# Editing a nanobody against a GreA/GreB domain protein

We start with a nanobody of 113 residues that lays its three binding loops across the strands, a loop and a helix of its target. That target is a transcription elongation factor GreA/GreB C-terminal domain-containing protein from Candidatus Omnitrophota.

Here is the target: MCIIKKSDYRRIKELIIGYEAGSFPDRQTKKRILFLKEKLNKAKKVDDASLGLVDIVYLNSAVRFKNISTAEEKEYLFVIPKIECKELGRVSVLSNLGIALLGHKKGDTVEVKEFDGSKYSVQILKIQPTSELWIKRLEQYI

And here is the starting design: EVQLVESGGGVVQPGGSLRLSCVASRIIFDIFSMAWYRQTPGNQRDWLATIFGSGTTDYADSVKGRFTVSRDNAKNTVYLQMNSLRPEDTALYYCRDKYLGYWGQGTLVTVSS

Structure prediction before any mutation:
């Protein structure tokens, strides 16, 4: 069962509403949004303050993970789409990987399903917060 | 604004060692992730190493085994220990905030006889 901060829940719902109010998204984006909506609906929503003892993936967390098949480790910061920059390791929380990891805890093994039907599994190794001040600055510049 | 200041550059003979420092201001140092790059004239900046807020480190193949990145959170500082230096390590060395992308001004390392 996934656990989602109430502030993340609200912010991600706002992102979804924005996508649905705009131009028709492509078929792949529609599938991601439907999966994300289902995940948000089933997730346990908790107050942000109650997360002090729970080590879960949330918006603006830096997550180190290992691909189970290749043993390759990577660390990404999961952000809103507006400030995605893969070169710097900022990955959209609405990407296939971001949606799959959201609300999972350290130690979980999570399957990531690509639109071409391929799958891979990752294990969450470490989760860390980022500075909200710096995130706000990036959002202002872009 | 984030300010990054590199120091510790200088002139050293081949086979020598140097320790570079990068001091960051206005950063919550416990979540601070930093990368080192270097640049020779006319070329792009090359990534060398990253130290994440978690303490996990990644290295480019070209420096693996010779360079070590470390941190001192109390001083809000990241270090690059460079051993077994070669003339091709001569470059301007920069630190860069990993996720936010802010650059320092650089410190020059010259490796020559």
């Amino acid at each position: 069962m996934c656990i989602i901060k109430k502030s993340d829940y609200r912010r991600i719902k706002e992102l979804i509403i924005g996508y649905e109010a705009g131009s028709f998204p492509d078929r792949q984006t529609k599938k991601r949004i439907l999966f994300l909506k289902e995940k948000l609906n089933k997730a346990k929503k908790v107050d942000d303050a109650s997360l002090g003892l729970v080590d879960i993936v949330y918006l603006n967390s830096a997550v180190r993970f290992k691909n189970i098949s290749t043993a390759e480790e990577k660390e990404y910061l999961f952000v809103i789409p507006k400030i995605e920059c893969k070169e710097l390791g900022r990955v959209s929380v609405l990407s296939n990987l971001g949606i799959a990891l959201l609300g999972h805890k350290k130690g979980d093994t999570v399957e990531v399903k690509e639109f071409d039907g391929s799958k891979y599994s990752v294990q969450i190794l470490k989760i860390q917060p980022t500075s909200e001040l710096w995130i706000k600055r990036l959002e202002q510049y872009i | 604004e984030v300010q990054l200041v590199e120091s510790g550059g200088g002139v050293v003979q081949p086979g020598g060692s140097l320790r570079l420092s990068c001091v960051a201001s206005r950063i919550i140092f416990d979540i601070f992730s930093m990368a080192w790059y270097r640049q020779t004239p006319g070329n792009q900046r090359d990534w060398l190493a990253t130290i994440f807020g978690s303490g996990t480190t990644d290295y480019a193949d070209s420096v693996k085994g010779r360079f070590t990145v470390s941190r001192d959170n109390a001083k809000n500082t990241v270090y690059l220990q460079m051993n077994s230096l070669r003339p091709e390590d001569t470059a301007l060395y920069y630190c860069r905030d990993k996720y936010l992308g802010y650059w320092g001004q650089g410190t020059l390392v010259t490796v020559s006889s």

Every structure and outcome we discuss comes from prediction rather than measurement.

In CDR1, the binder's I31 (numbering runs sequentially along each chain) rests on the target's P129–S131 loop. In CDR2, F52 lies against target E75, T56 hydrogen-bonds to target K126, and D58 forms a salt bridge with target R64. In CDR3, Y99 sits against target A62, L77 and G89, while L100 meets target W134. Each trial edits the baseline, meaning the best design so far.

## Trial 1: G101→W

We first assess G101→W, and its predicted binding is far weaker than the baseline's. The CDR3 glycine just grazes target L88, and with tryptophan there, the binder cannot be placed reliably. A bulky ring may not fit, or the loop may need glycine's backbone freedom. We keep the starting design.

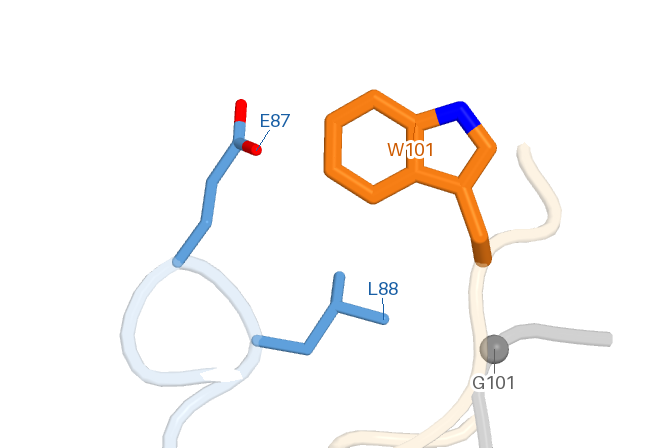
G101→W is shown beside target E87 and L88, with the old side chain gray, the new one orange and target residues blue. Only one of the repeated predictions is pictured each time, with dashes for its possible hydrogen bonds; a bond that most other predictions lack is treated as absent in the text.

## Trial 2: F52→H + Y99→L

The predicted effect of F52→H + Y99→L is much weaker binding. Histidine makes the ring against target E75 more polar. Leucine removes both the ring that meets target A62, L77 and G89 and the hydroxyl that can bond to E75. No dependable pose emerges, and we cannot divide the blame, so both edits are dropped.

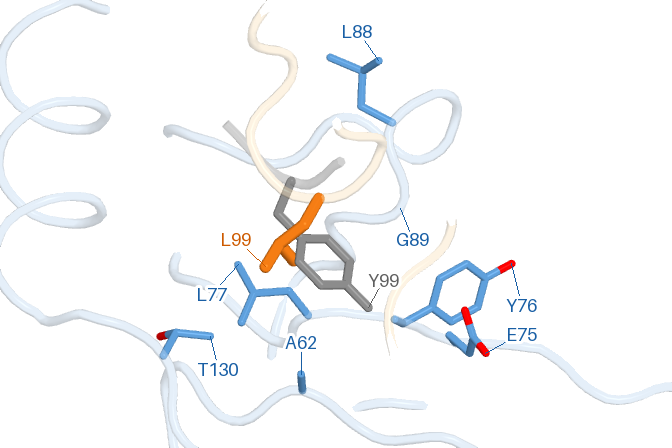
Y99→L is shown among target A62, E75, Y76, L77, L88, G89 and T130.

## Trial 3: S33→A

Variant S33→A, set against the target, shows a gain in predicted affinity. Neither serine nor alanine at this CDR1 position keeps a contact with the target, so the effect is probably indirect.

Next door, binder F32 now settles against target A62 and Q128, and binder Y99 trades packing on target A62 for R90. Binder V2 leaves target W134, and binder S54 loses its backbone hydrogen bond to target Q128. Perhaps the small nonpolar alanine helps position its aromatic neighbour. S33→A joins the baseline.

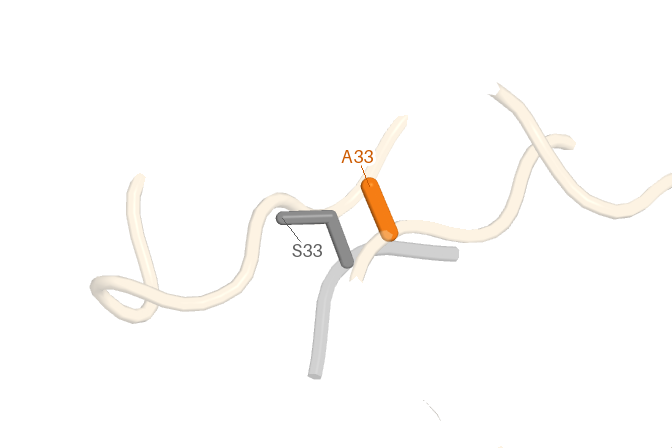
S33→A is shown with no target residue near enough to draw.

## Trial 4: S54→G

Computed for S54→G, binding is weaker. The CDR2 serine lightly brushes target E75, K126 and Q128, whereas glycine holds no lasting contact. Binder F52 and T56 pick up target Q128, but T56 comes off target R64. Serine may help shape this loop even while touching little, and it stays.

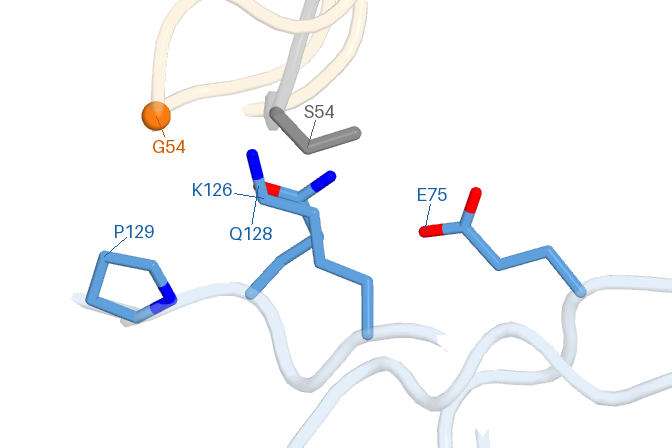
S54→G is shown near target E75, K126, Q128 and P129.

## Trial 5: D97→E + Y102→N

Next we assess D97→E + Y102→N, whose modelled binding falls far below the baseline's. In CDR3, D97 only skims target W134, and Y102 only skims target Y141. With a longer acid and a small amide in place of the ring, the pose becomes uncertain. Such faint contacts do not explain so large a loss. Neither edit is kept.

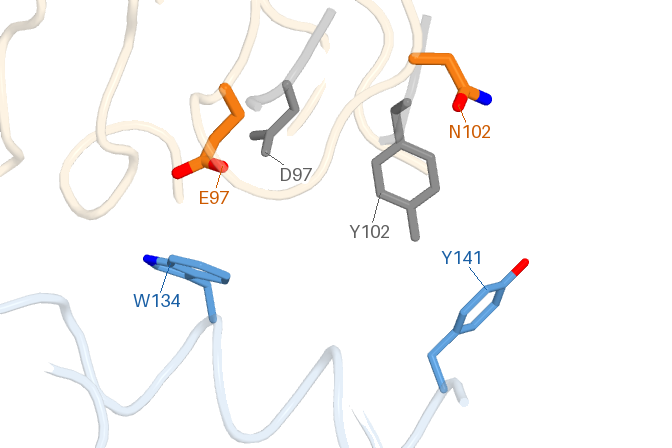
D97→E + Y102→N is shown with target W134 and Y141.

## Trial 6: F29→A + S54→P

The expected effect of F29→A + S54→P is that binding gets far weaker. In CDR1, F29 lies against target W134 and R137, while alanine scarcely reaches target L133 and R137. Proline at 54 just grazes target P129, and binder T56 loses target R64 and K126. New contacts from binder D30 to target S131 evidently do not compensate. The missing ring, the stiffened CDR2 or both could be responsible, and the baseline stands.

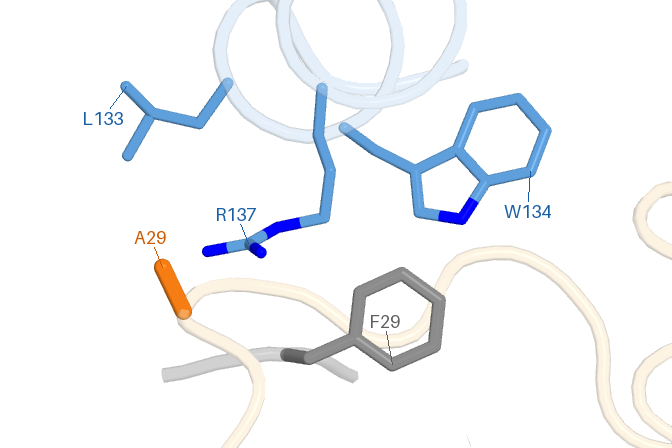
F29→A is shown beside target L133, W134 and R137.

## Trial 7: R26→I + F52→Q

Variant R26→I + F52→Q gives a large loss in predicted affinity. Binder R26 sits at the rim, in glancing contact with target R137 and Y141, while binder F52 rests on target E75. With that charge and that ring gone, no trustworthy placement is found. Losing the ring's packing is a plausible cause, but it is not isolated here. We discard both edits.

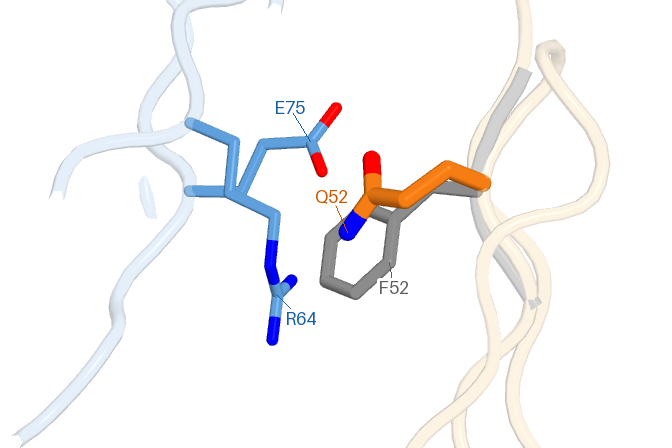
F52→Q is shown near target R64 and E75, with the variant laid onto the earlier design's pose.

## Trial 8: S54→Q

Computed for S54→Q, binding is weaker. Where serine makes only light contacts, the longer glutamine hydrogen-bonds to the backbone of target P129, and the binder shifts. Its I28 and F29 gain target Y141, but its F32 leaves target A62 and Q128, and its F52 leaves target E75. The new bond seems to come at the price of better packing elsewhere, so we retain serine.

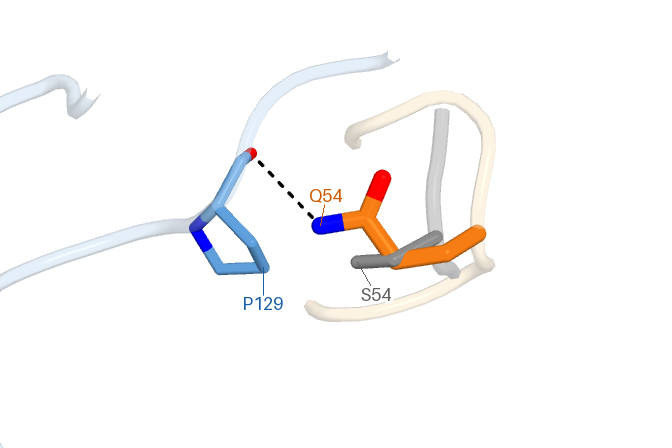
S54→Q is shown beside target P129, with the old binder laid onto the new pose.

## Trial 9: D58→S

Now we assess D58→S, which is predicted to bind far more weakly than the baseline. The CDR2 aspartate pairs its negative charge with target R64, whereas neutral serine hardly reaches target R64 or K126. Binder T56 also loses its hold on both and leans on target Q128. This single edit suggests that the salt bridge anchors CDR2 on the basic patch. D58 stays.

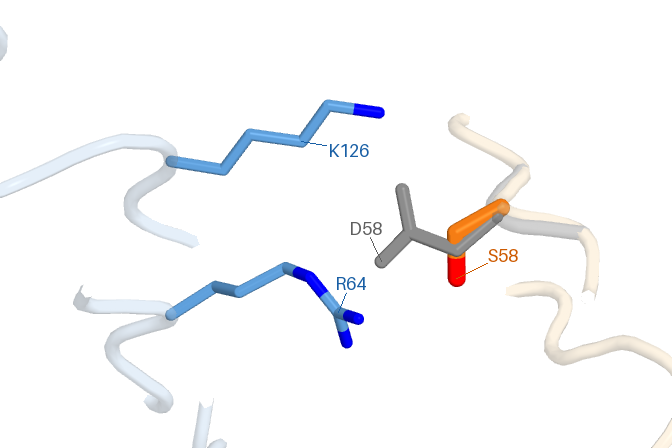
D58→S is shown near target R64 and K126, with the old binder laid onto the new pose.

## Trial 10: T56→S + D58→S

The predicted result of T56→S + D58→S is much weaker binding. The salt bridge to target R64 disappears again. Serine at 56, lacking threonine's methyl group, exchanges target R64 and K126 for a hydrogen bond to target Q128, which binder F32 no longer rests on. Since D58→S alone is already very costly, we cannot say what T56→S adds. Neither is carried forward.

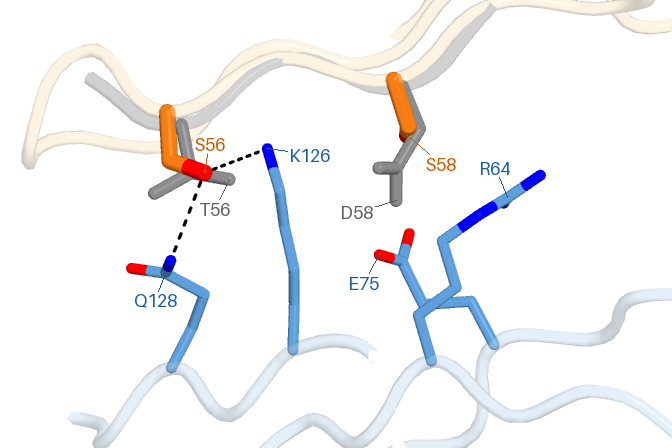
T56→S + D58→S is shown with target R64, E75, K126 and Q128, the old binder laid onto the new pose.

## Trial 11: F52→L + G101→F

Variant F52→L + G101→F shows a steep drop in computed affinity. Leucine replaces the flat ring against target E75, and phenylalanine adds bulk where glycine brushes target L88. The resulting pose is too uncertain to read. This echoes the tryptophan at 101 and suggests that large rings fit poorly there, although F52→L may contribute. The baseline is unchanged.

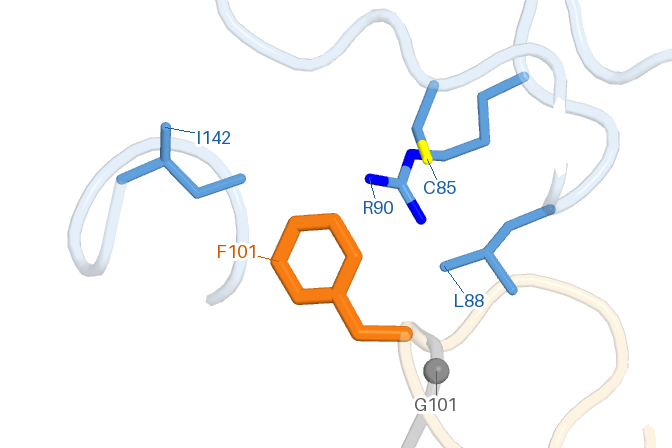
G101→F is shown among target C85, L88, R90 and I142.

## Trial 12: I28→L + F29→Y

Computed for I28→L + F29→Y, binding is far tighter. Binder I28 has no stable contact, but L28 makes a backbone hydrogen bond to target R137. Tyrosine at 29 keeps a ring against target W134 while giving up the packing on R137.

Binder D30 now hydrogen-bonds to target S131 and nestles against S131 and L133, though binder Y99 loses its packing on target R90. These conservative edits appear to reseat CDR1 along the target's loop and helix. The credit belongs to the pair, and both join S33→A in the baseline.

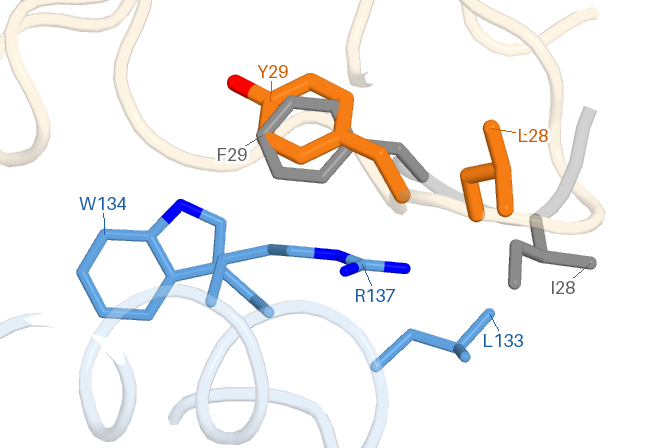
I28→L + F29→Y is shown beside target L133, W134 and R137.

## Trial 13: Y99→T

Here we assess Y99→T, and its predicted binding is far weaker than the new baseline's. The CDR3 tyrosine spans target A62, Y76, L77, G89 and W134. Threonine keeps only W134 and the backbone hydrogen bond to target R90. Binder F32 picks up target E75 and Y76, but the CDR1 bonds to target R137 and S131 vanish. A short side chain apparently cannot cover this broad, largely nonpolar patch, so tyrosine stays.

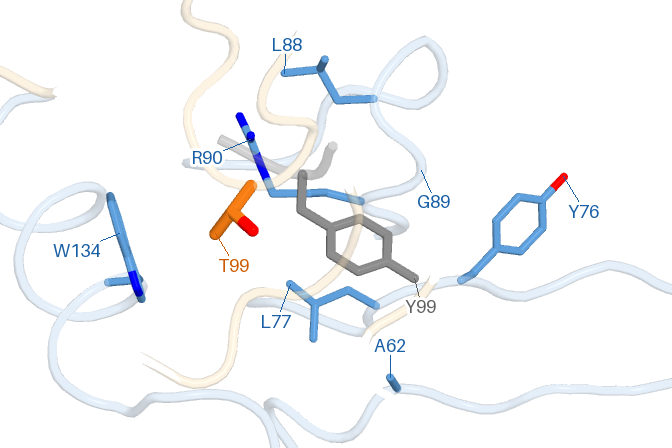
Y99→T is shown among target A62, Y76, L77, L88, G89, R90 and W134.

## Trial 14: K98→L

The expected effect of K98→L is far weaker binding. This CDR3 lysine makes only passing contact with target L88 and G89, yet the leucine variant has no reliable pose. The contacts do not account for that, though lysine's charge might matter to the loop or its surroundings. We keep K98.

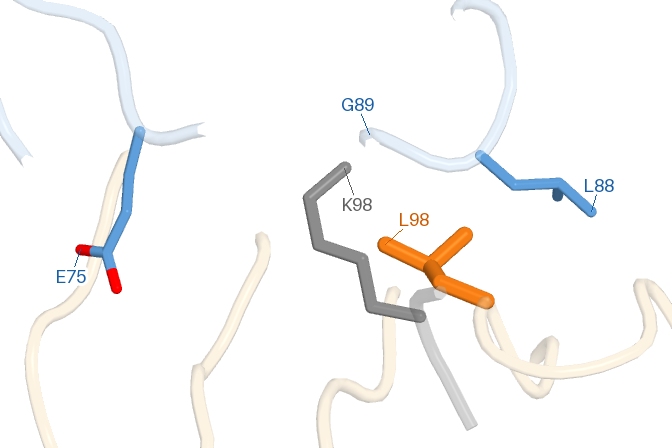
K98→L is shown near target E75, L88 and G89.

## Trial 15: Y29→L + F32→Q

Variant Y29→L + F32→Q brings a large loss in modelled affinity. Leucine at 29 still meets target W134 and adds L133. Binder F32, however, covers target A62, Q128, P129, T130 and W134, and glutamine retains only W134. The CDR1 bonds to target R137 and S131 also go. Losing the ring at 32 looks like the main cause, though the pairing leaves that unproven. Both edits are set aside.

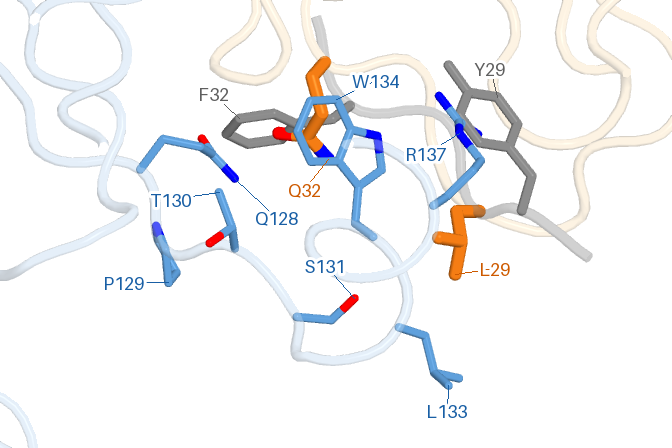
Y29→L + F32→Q is shown with target Q128, P129, T130, S131, L133, W134 and R137.

## Trial 16: Y99→S

Computed for Y99→S, binding is much weaker. Serine preserves the backbone hydrogen bond to target R90 but none of tyrosine's packing. The binder moves, its L28 losing target R137 and its Y29 losing target W134. As with threonine, the backbone bond seems insufficient without the ring, and the baseline holds.

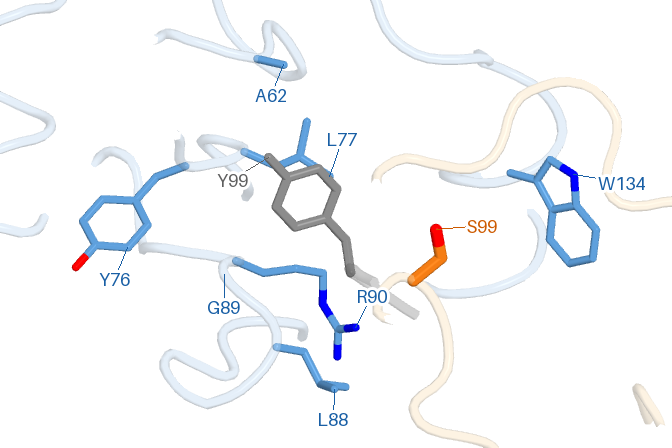
Y99→S is shown among target A62, Y76, L77, L88, G89, R90 and W134.

## What this target wants from a binder

The best design overall comes from trial 12 and carries I28→L + F29→Y + S33→A. It is predicted to bind far better than the start, and its interface is modelled with confidence.

Here is its sequence: EVQLVESGGGVVQPGGSLRLSCVASRILYDIFAMAWYRQTPGNQRDWLATIFGSGTTDYADSVKGRFTVSRDNAKNTVYLQMNSLRPEDTALYYCRDKYLGYWGQGTLVTVSS

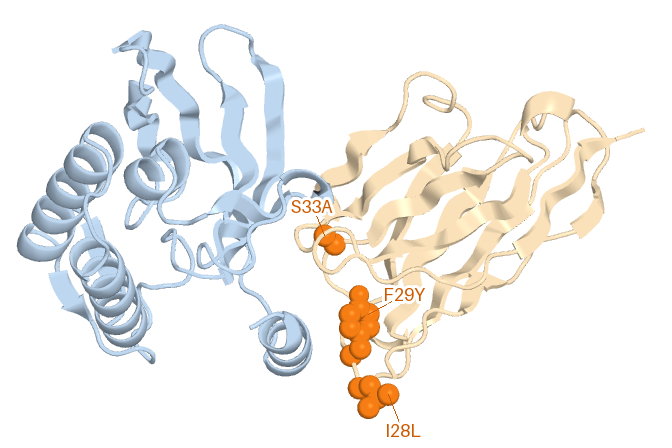
The whole final complex is shown with the target pale blue, the binder pale orange and the side chains that differ from the start as orange spheres.

The predictions favor aromatic side chains at the heart of the interface: binder Y99 over target A62, Y76, L77 and G89, binder F32 along target Q128 to T130, and binder Y29 against target W134. Nonpolar binder L100 covers the target helix at W134, R137, L138 and Y141.

Around that core, they favor well-placed polar groups. An acid at binder 58 pairs with target R64, and binder T56 bonds to target K126. Binder L28, D30 and D97 hydrogen-bond to target R137, S131 and W134 respectively. In supporting positions, they prefer alanine to serine at binder 33, and they favor keeping S54, K98 and G101. Binder F52 is probably worth keeping too, although it is only ever changed alongside another residue.

They argue against shrinking binder 99, neutralizing 58, putting a large ring at 101, or trading established packing for a new hydrogen bond. They also caution against treating a lightly touching residue as free to change.